Biochemist: Our target is a TetR-type helix-turn-helix protein, and the binder is a nanobody facing a mostly helical patch on it.

Target: MANLRQAQKQMTRRLLLESGLELFKTKGYAATTVDDIATAAGTTRVTFYAYFPSRSELMKALIDEQLNEALQRVSSPEHGSTAQGLVATVADGTPEAFTAWLRRTADSWPAIRPIIRVGRDAAAVDPELVDLVERWLEEAISDIEDGLTAAGRFAPHQRRFRGVLAMAELDYVAQHWDGADWKLTREQMLDELSTSWVRLLT

Starting nanobody: EVQLVESGGGLVQAGGSLRLSCAASGSTFDSSIMGWYRQAPGKQRVVVASISKHGVAFYSNSVKGRFTISRDNAKNTVYLQMNSLKPEDTAVYYCWLYVRGGGEYWGQGTQVTVSS

Folding the sequences together gives this model.
């Protein structure tokens, strides 16, 4: 009885998150009401408020939970495996290491892209979401800085900004790859990105 | 304020081994990297090995396979096991610490001399 009730609560909460994400994608964050989300999830406004105080809190949960779940296929949610993987890749500095890491992250782009896209749209009207939506980028930039520092590459004041440049390339490509006609195969795109990272980070 | 205390240097014959230690004291460190640089006579100080708080190690090409870096986070201490030493490894070895946002810190150096 307690395990069934808890499983039902978890399923209801997940349905609210999934319905919210889909509506934010199709109607936009500003136009999506709590009633819209509750109805799409097959529940009520009262039940919505039992799980989330507001639409904004649902968006925060999407970022914290579903983005982290999508990233777990490639890295750790506690930054240990992510920090170890990207830090080690950058410290190694070989084209093979960069290509392998970039290929693994590219497998997760379809799951990550909609959450980041919706989160950025919501952050345009809710400043509280800005830092949370961009946290994954800031952590990757810091991991690159650590990898460069561990290898003794570049002057200390240059290292973080090289991470900024590397992640700017990755973020733009990841966000636009699904709809773009850049006349490249996936493997050719990964090779170009890897070559750029070698030049930026070695 | 961060203070770094090195030990373990000395004179050793080629093919021999030494173990360097460096204990850090002072400010609490998140995401710090600890390691070793060396400076041979008439040359610039260069990285030898480093290790992150999470155990990610880097080695310069000249020492890969011969040196092993390790770290005890509870003691804020970094170790460098140096095996198969060569006369070219003769240098002053500096303990080094990096703290995100806090900068770099250096020990006073310990001499390692490898006789042929």
């Amino acid at each position: 009885m307690a395990n069934l009730r808890q499983a039902q609560k978890q399923m209801t909460r997940r349905l609210l998150l999934e319905s919210g994400l889909e509506l934010f994608k199709t109607k936009g964050y500003a136009a999506t009401t709590v009633d819209d989300i509750a109805t799409a999830a097959g529940t009520t406004r009262v039940t919505f408020y039992a799980y989330f105080p507001s639409r904004s809190e649902l968006m925060k949960a999407l970022i914290d939970e579903q983005l982290n779940e999508a990233l777990q296929r490639v890295s750790s949610p506690e930054h240990g495996s992510t920090a170890q993987g990207l830090v080690a890749t950058v410290a190694d500095g070989t084209p093979e290491a960069f290509t392998a890491w970039l290929r693994r992250t590219a497998d997760s782009w379809p799951a990550i892209r909609p959450i980041i896209r919706v989160g950025r749209d919501a952050a345009a009207v809710d400043p509280e979401l800005v830092d949370l939506v961009e946290r994954w980028l800031e952590e990757a930039i810091s991991d690159i800085e650590d990898g460069l520092t561990a290898a003794g590459r570049f002057a200390p004041h240059q290292r973080r900004f090289r991470g900024v440049l590397a992640m700017a390339e990755l973020d733009y490509v990841a966000q636009h790859w699904d709809g773009a006609d850049w006349k490249l195969t996936r493997e050719q795109m990964l090779d170009e990105l890897s070559t750029s990272w070698v030049r930026l980070l070695t | 304020e961060v203070q770094l205390v090195e030990s373990g240097g000395g004179l050793v014959q080629a093919g021999g081994s030494l173990r360097l230690s460096c204990a850090a004291s002072g400010s609490t460190f998140d995401s710090s990297i600890m390691g070793w640089y060396r400076q041979a006579p008439g040359k610039q100080r260069v990285v030898v090995a480093s290790i992150s708080k999470h155990g990610v190690a880097f080695y310069s090409n000249s020492v890969k396979g011969r040196f092993t870096i390790s770290r005890d986070n509870a003691k804020n201490t970094v170790y460098l096991q140096m095996n198969s030493l060569k006369p070219e490894d003769t240098a002053v070895y500096y303990c080094w610490l990096y703290v995100r946002g806090g900068g770099e810190y250096w020990g006073q150096g310990t001499q390692v001399t490898v006789s042929s």

Structural biologist: That patch includes alanines A88, A91, A150 and A151, plus T149 and acidic E145 and D146. All structures and outcomes here are computed, with no experimental support. Numbering is sequential along each chain, not an antibody scheme. Mutated residues are always the nanobody's, and their contact partners the target's.

Biochemist: Predict the consequence of R100L/E104Y. In CDR3, R100 touches target S142 and forms salt bridges with D143 and D146, while E104 pairs with R159.

Structural biologist: Probably much weaker engagement. No reliable pose emerges, perhaps because both charged anchors are gone. The start remains our working design.

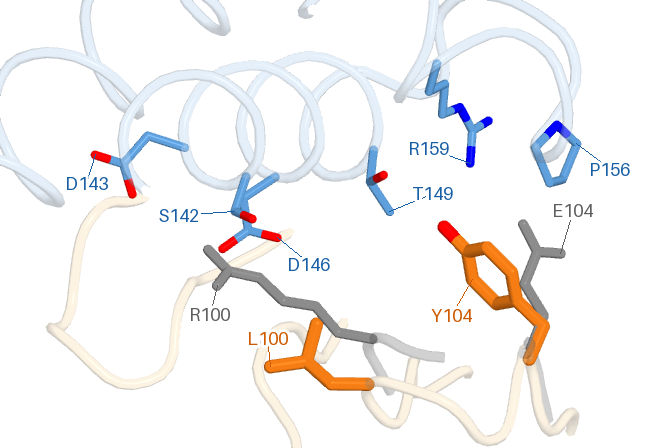
R100L/E104Y overlaid on the earlier pose, with old side chains gray, new ones orange, and target residues, including D143, D146 and R159, blue. Here and below, any dashes link polar atoms that lie close in one sampled model; the text follows the consensus of the predictions, so the two can differ.

Biochemist: Might I33T/S50K be expected to bind more poorly? I33 in CDR1 rests against D146, T149 and A150; S50 in CDR2 touches A150 and hydrogen-bonds to its backbone.

Structural biologist: Yes, far poorer binding is expected. The placement becomes uncertain. Threonine offers less nonpolar surface, and lysine may crowd target A150.

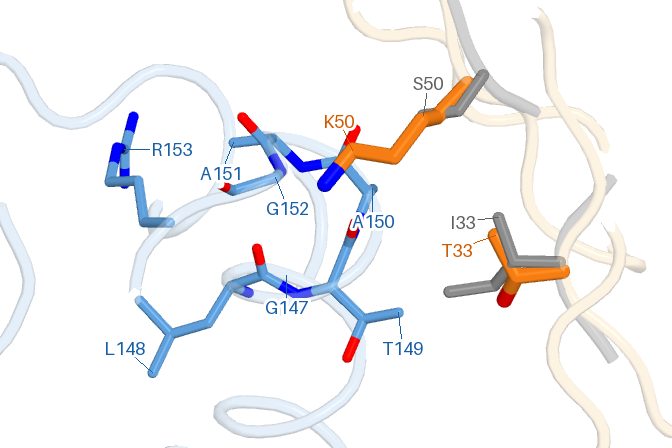
I33T/S50K on the earlier pose, near target T149, A150 and A151.

Biochemist: Can I order F58L/R100T without losing predicted binding? F58 in CDR2 covers A91, A150 and A151, and R100 pairs with the aspartates.

Structural biologist: No, predicted binding drops sharply. Without a dependable pose, I can only suspect the lost ring, the lost charge, or both.

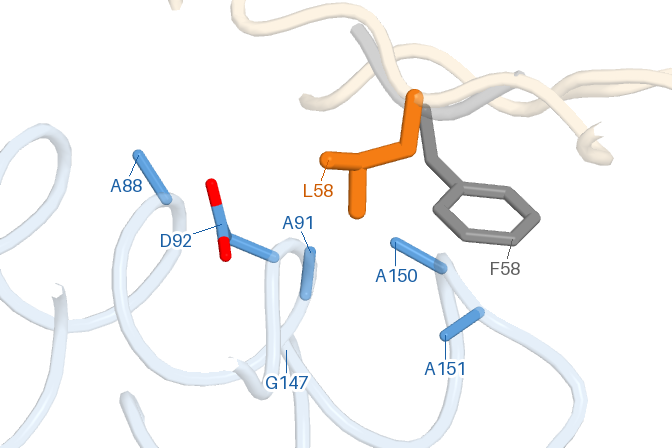
F58L on the earlier pose, near target A91, A150 and A151.

Biochemist: Tell me whether R100S/E104F, replacing the partners of target D143, D146 and R159, is predicted to bind better or worse than the working design.

Structural biologist: Far worse, by prediction. The docking is unresolved, plausibly because neither replacement can make a salt bridge.

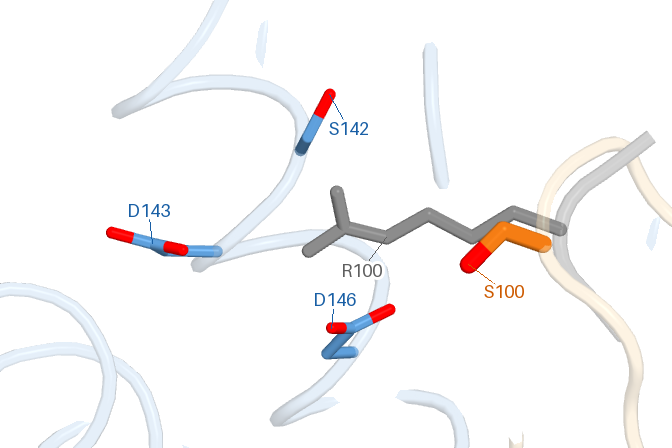
R100S on the earlier pose, beside target S142, D143 and D146.

Biochemist: Verdict on H54T/W96D? H54 in CDR2 lies against Q84, and W96 in CDR3 against T149.

Structural biologist: Detrimental, as modelled. T54 only grazes target Q84, and D96 makes no lasting contact. Nanobody S32 gains a hydrogen bond to D146, and Y98 and R100 settle against E145, but that apparently cannot repay the lost packing.

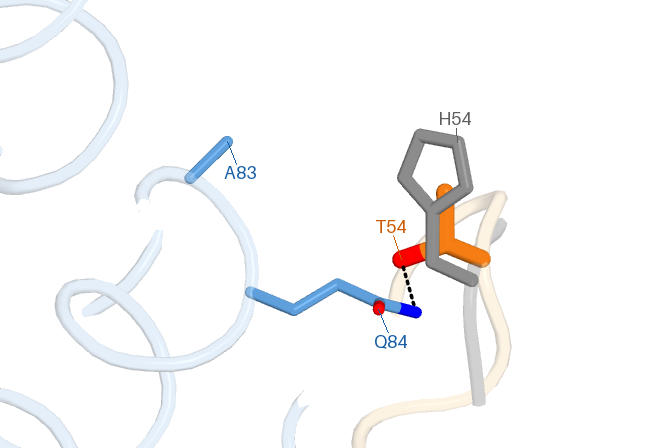
H54T beside target A83 and Q84.

Biochemist: What should S50M/V56I do to engagement? S50 bonds to the A150 backbone, and V56, also in CDR2, contacts A88.

Structural biologist: It is predicted to weaken greatly, with no trustworthy pose. Methionine lacks serine's hydroxyl, and both larger residues may fit poorly against the target's alanines.

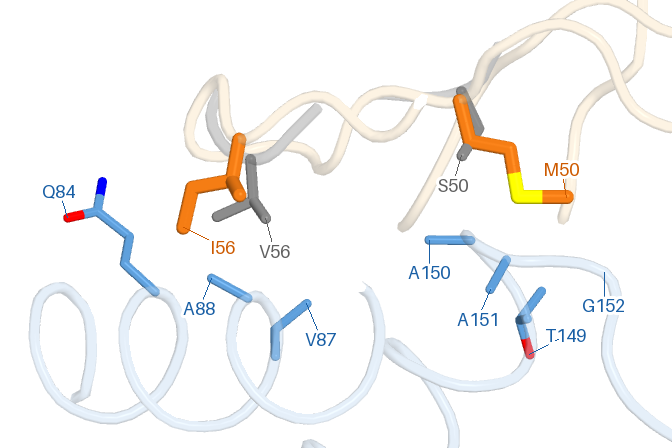
S50M/V56I on the earlier pose, near target V87, A88 and A150.

Biochemist: Would you expect poorer binding from R100Q/E104P, at the positions pairing with the target's aspartates and R159?

Structural biologist: Yes, I expect much poorer binding. The complex is ill defined. Glutamine is polar but uncharged, and proline may also distort CDR3.

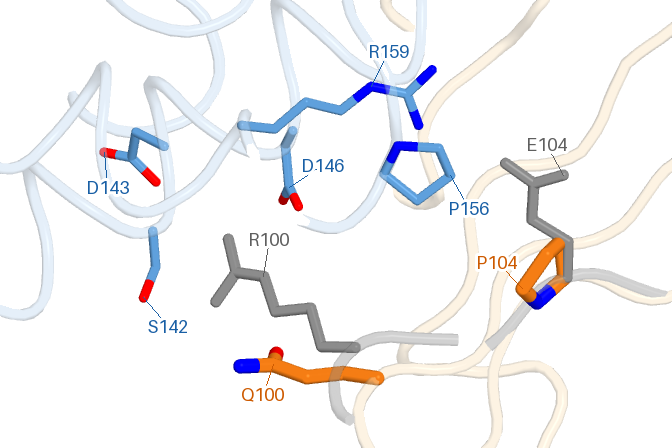
R100Q/E104P on the earlier pose, near target D143, D146 and R159.

Biochemist: Is S31K/F58I safe to order? S31 in CDR1 has no regular partner, while F58 lies across the target's alanines.

Structural biologist: No, computed binding falls steeply. The new contacts are uncertain. Branched isoleucine may substitute poorly for a flat ring, though the lysine could contribute.

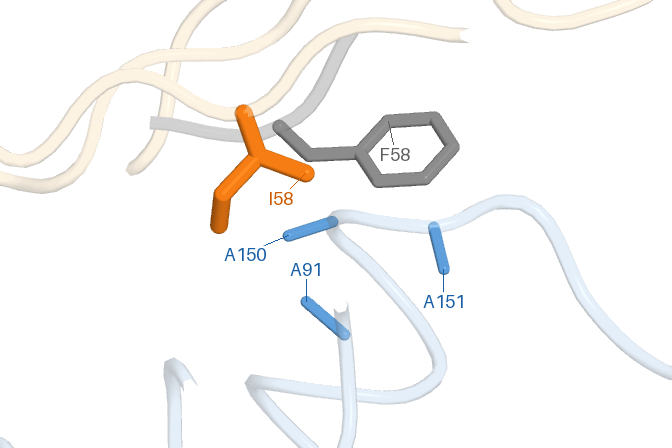
F58I with target A91, A150 and A151.

Biochemist: Better or worse with S31A/Y98Q? S31 lacks a stable contact; Y98 in CDR3 hydrogen-bonds to E145 and leans on T149.

Structural biologist: Much worse in the prediction, with no clear placement. Glutamine can still hydrogen-bond, so the missing ring may matter, although this step doesn't isolate it.

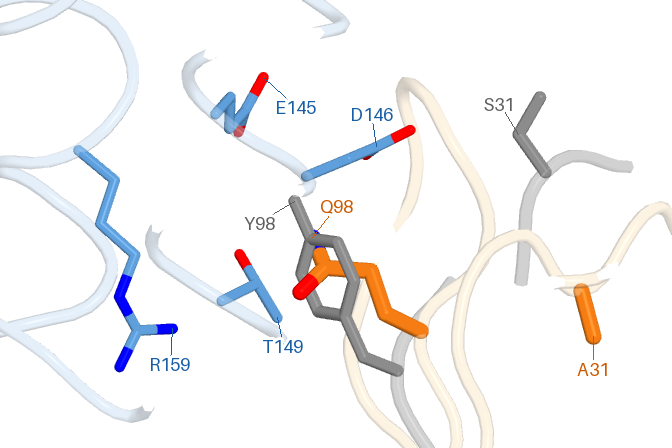
S31A/Y98Q with target E145, D146 and T149.

Biochemist: Your verdict on H54Y/R100Q? The histidine meets Q84, and the arginine meets S142, D143 and D146.

Structural biologist: Strongly detrimental to predicted binding. No convincing pose appears. Losing the positive charge is again a plausible cause, leaving tyrosine's own effect unknown.

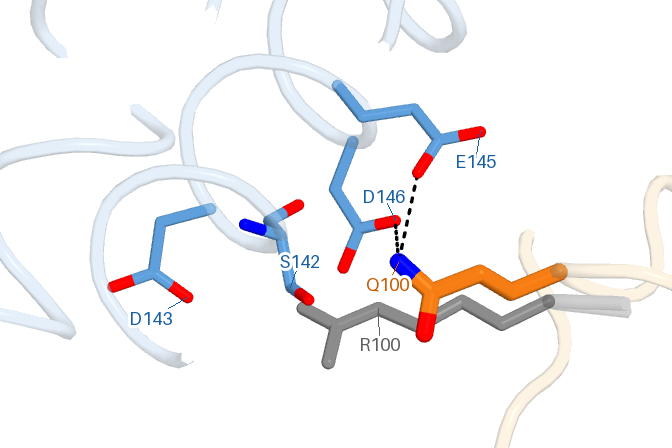
R100Q with target S142, D143, E145 and D146.

Biochemist: Predict the effect of S50G/F58L. Both original residues touch A150, and F58 also reaches A91 and A151.

Structural biologist: Probably far weaker engagement, with the geometry unsettled. Glycine cannot crowd the target, so the lost hydroxyl or ring seems a likelier cause.

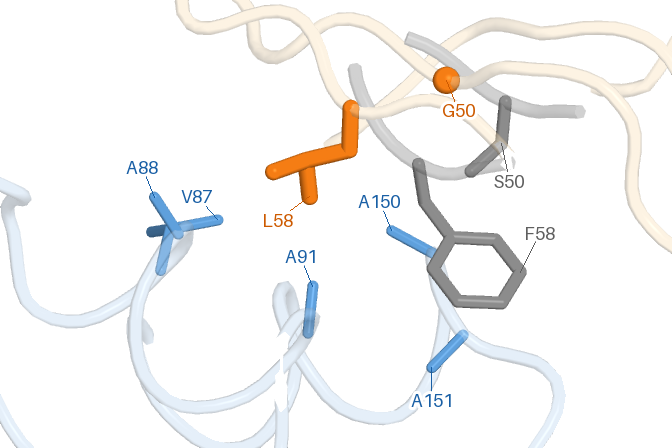
S50G/F58L with target A91, A150 and A151.

Biochemist: Might H54L/Y98N be expected to weaken binding? H54 contacts Q84, while Y98 contacts E145 and T149.

Structural biologist: Yes, a large loss is expected. The new contacts can't be assigned, but asparagine may be too short to replace tyrosine, and leucine's share is unclear.

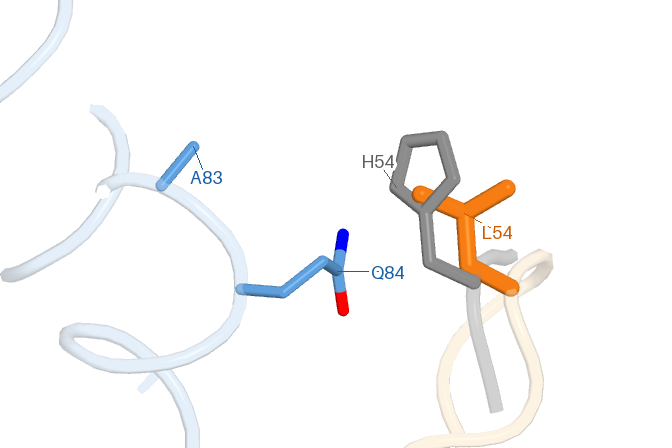
H54L beside target A83 and Q84.

Biochemist: Could I order Y98V/R100G without worry? Y98 and R100 together engage the target's acidic stretch, D143, E145 and D146.

Structural biologist: No, modelled binding drops heavily, and the nanobody finds no definite position. Both replacements probably lack the reach and polarity that stretch favors.

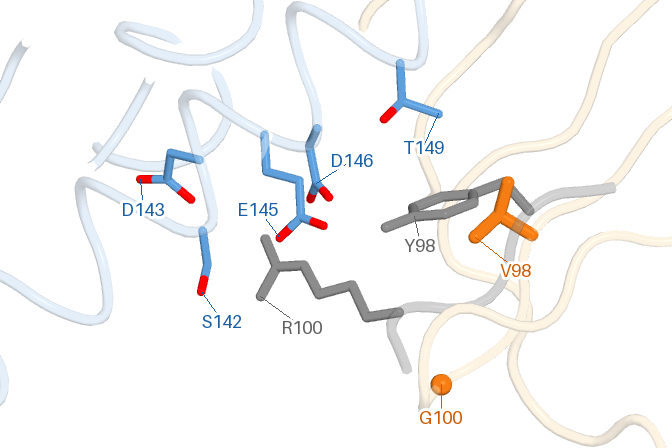
Y98V/R100G on the earlier pose, near target D143, E145, D146 and T149.

Biochemist: How does S31R/R100S compare with the working design? S31 has no consistent contact, and R100 bridges to the aspartates.

Structural biologist: Its predicted binding is far worse, without a credible pose. An arginine added in CDR1 apparently cannot replace the one in CDR3, suggesting that the charge's location matters.

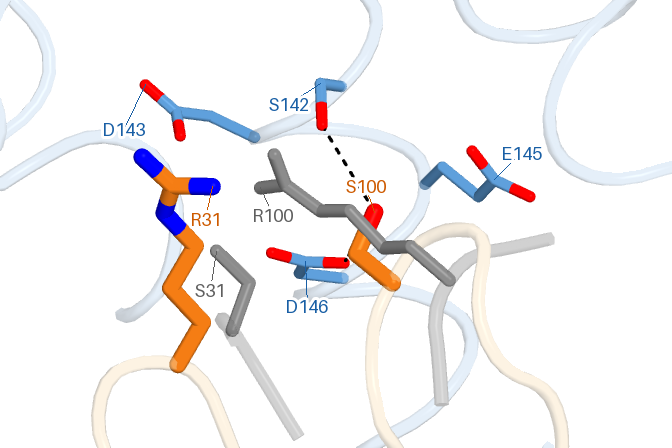
S31R/R100S with target S142, D143, E145 and D146.

Biochemist: Verdict on F58L/E104W? F58 covers the alanine patch, and E104 pairs with R159.

Structural biologist: Heavily detrimental, as computed. The arrangement is uncertain. Every variant replacing F58 has fared badly, which implicates the ring, though each carries another mutation.

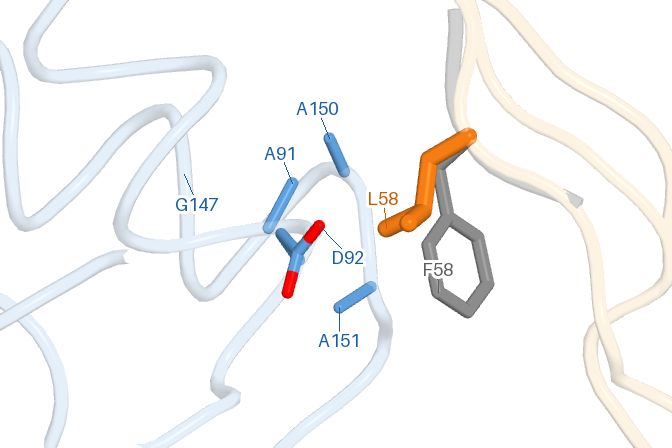
F58L on the earlier pose, beside target A91, A150 and A151.

Biochemist: What do you predict for Y98W/G102S? Y98 bonds to E145 and touches T149; G102, also in CDR3, has no persistent contact.

Structural biologist: Probably stronger engagement, so this becomes the working design. W98 lies against both E145 and T149, giving up tyrosine's hydrogen bond, while S102 finds no regular partner. Nanobody R100 gains a salt bridge to E145 but comes near the target's similarly charged R160, and E104 loses its bridge to R159. The broader ring may explain the gain, though S102 could influence the loop's shape.

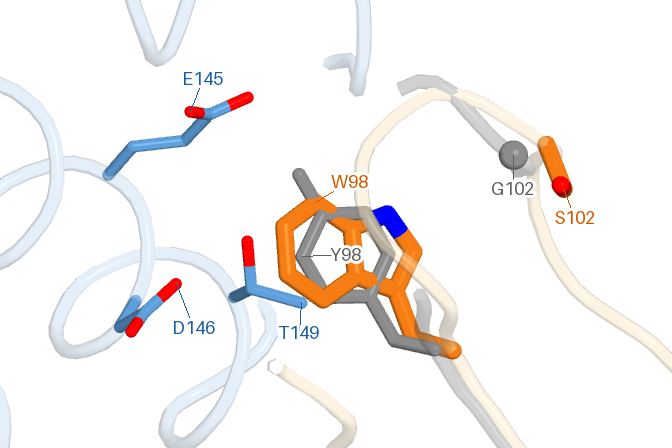
Y98W/G102S with target E145, D146 and T149.

Biochemist: With D30S/S52T added, might that design be expected to bind more poorly? Neither D30 in CDR1 nor S52 in CDR2 consistently touches the target.

Structural biologist: No; it is predicted to bind better, and both mutations are kept. T52 just brushes target V87, and S30 still has no stable partner. Those contacts don't really explain the gain.

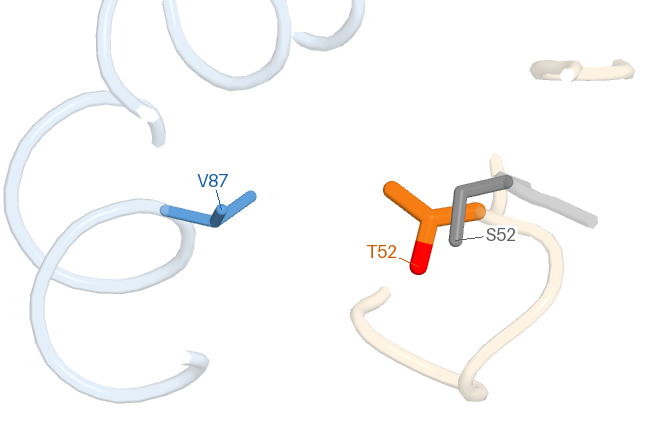
S52T beside target V87.

Biochemist: Which design comes out best overall?

Structural biologist: The one carrying D30S/S52T/Y98W/G102S. It has a confidently modelled interface and is predicted to be far better than the start.

Final nanobody: EVQLVESGGGLVQAGGSLRLSCAASGSTFSSSIMGWYRQAPGKQRVVVASITKHGVAFYSNSVKGRFTISRDNAKNTVYLQMNSLKPEDTAVYYCWLWVRGSGEYWGQGTQVTVSS

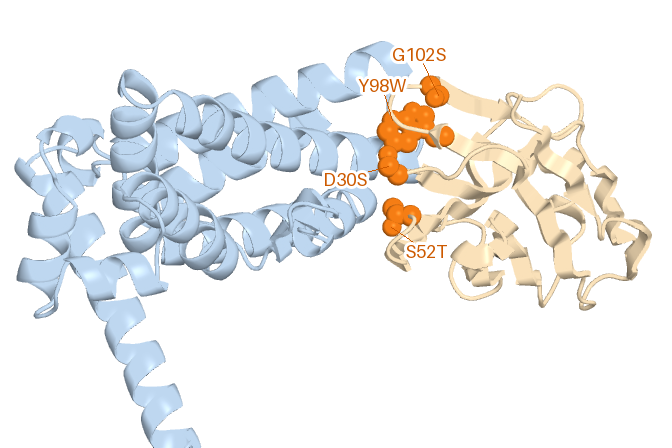
The final complex, with the target pale blue, the nanobody pale orange, and side chains that differ from the start as orange spheres.

Biochemist: So what does this target want from a binder?

Structural biologist: The predictions favor close, largely nonpolar packing against its helices. Nanobody F58 covers target A150 and A151, I33 meets D146, T149 and A150, and V56 meets Q84, V87 and A88. Large aromatics suit nanobody positions 96 and 98, both against T149, with W98 also covering E145.

Polar contacts complete the interface. The small S50 hydrogen-bonds to the backbone of target A150, H54 rests on Q84 and bonds to it through its own backbone, and R100 bonds to the S142 backbone while pairing with E145 and D146.

The predictions argue against removing the positive charge at 100, trading the rings at 58, 96 or 98 for smaller nonaromatic side chains, or replacing S50 with glycine or something long. The E104 salt bridge appears dispensable. Since every step changes two residues, each single-position preference remains an inference.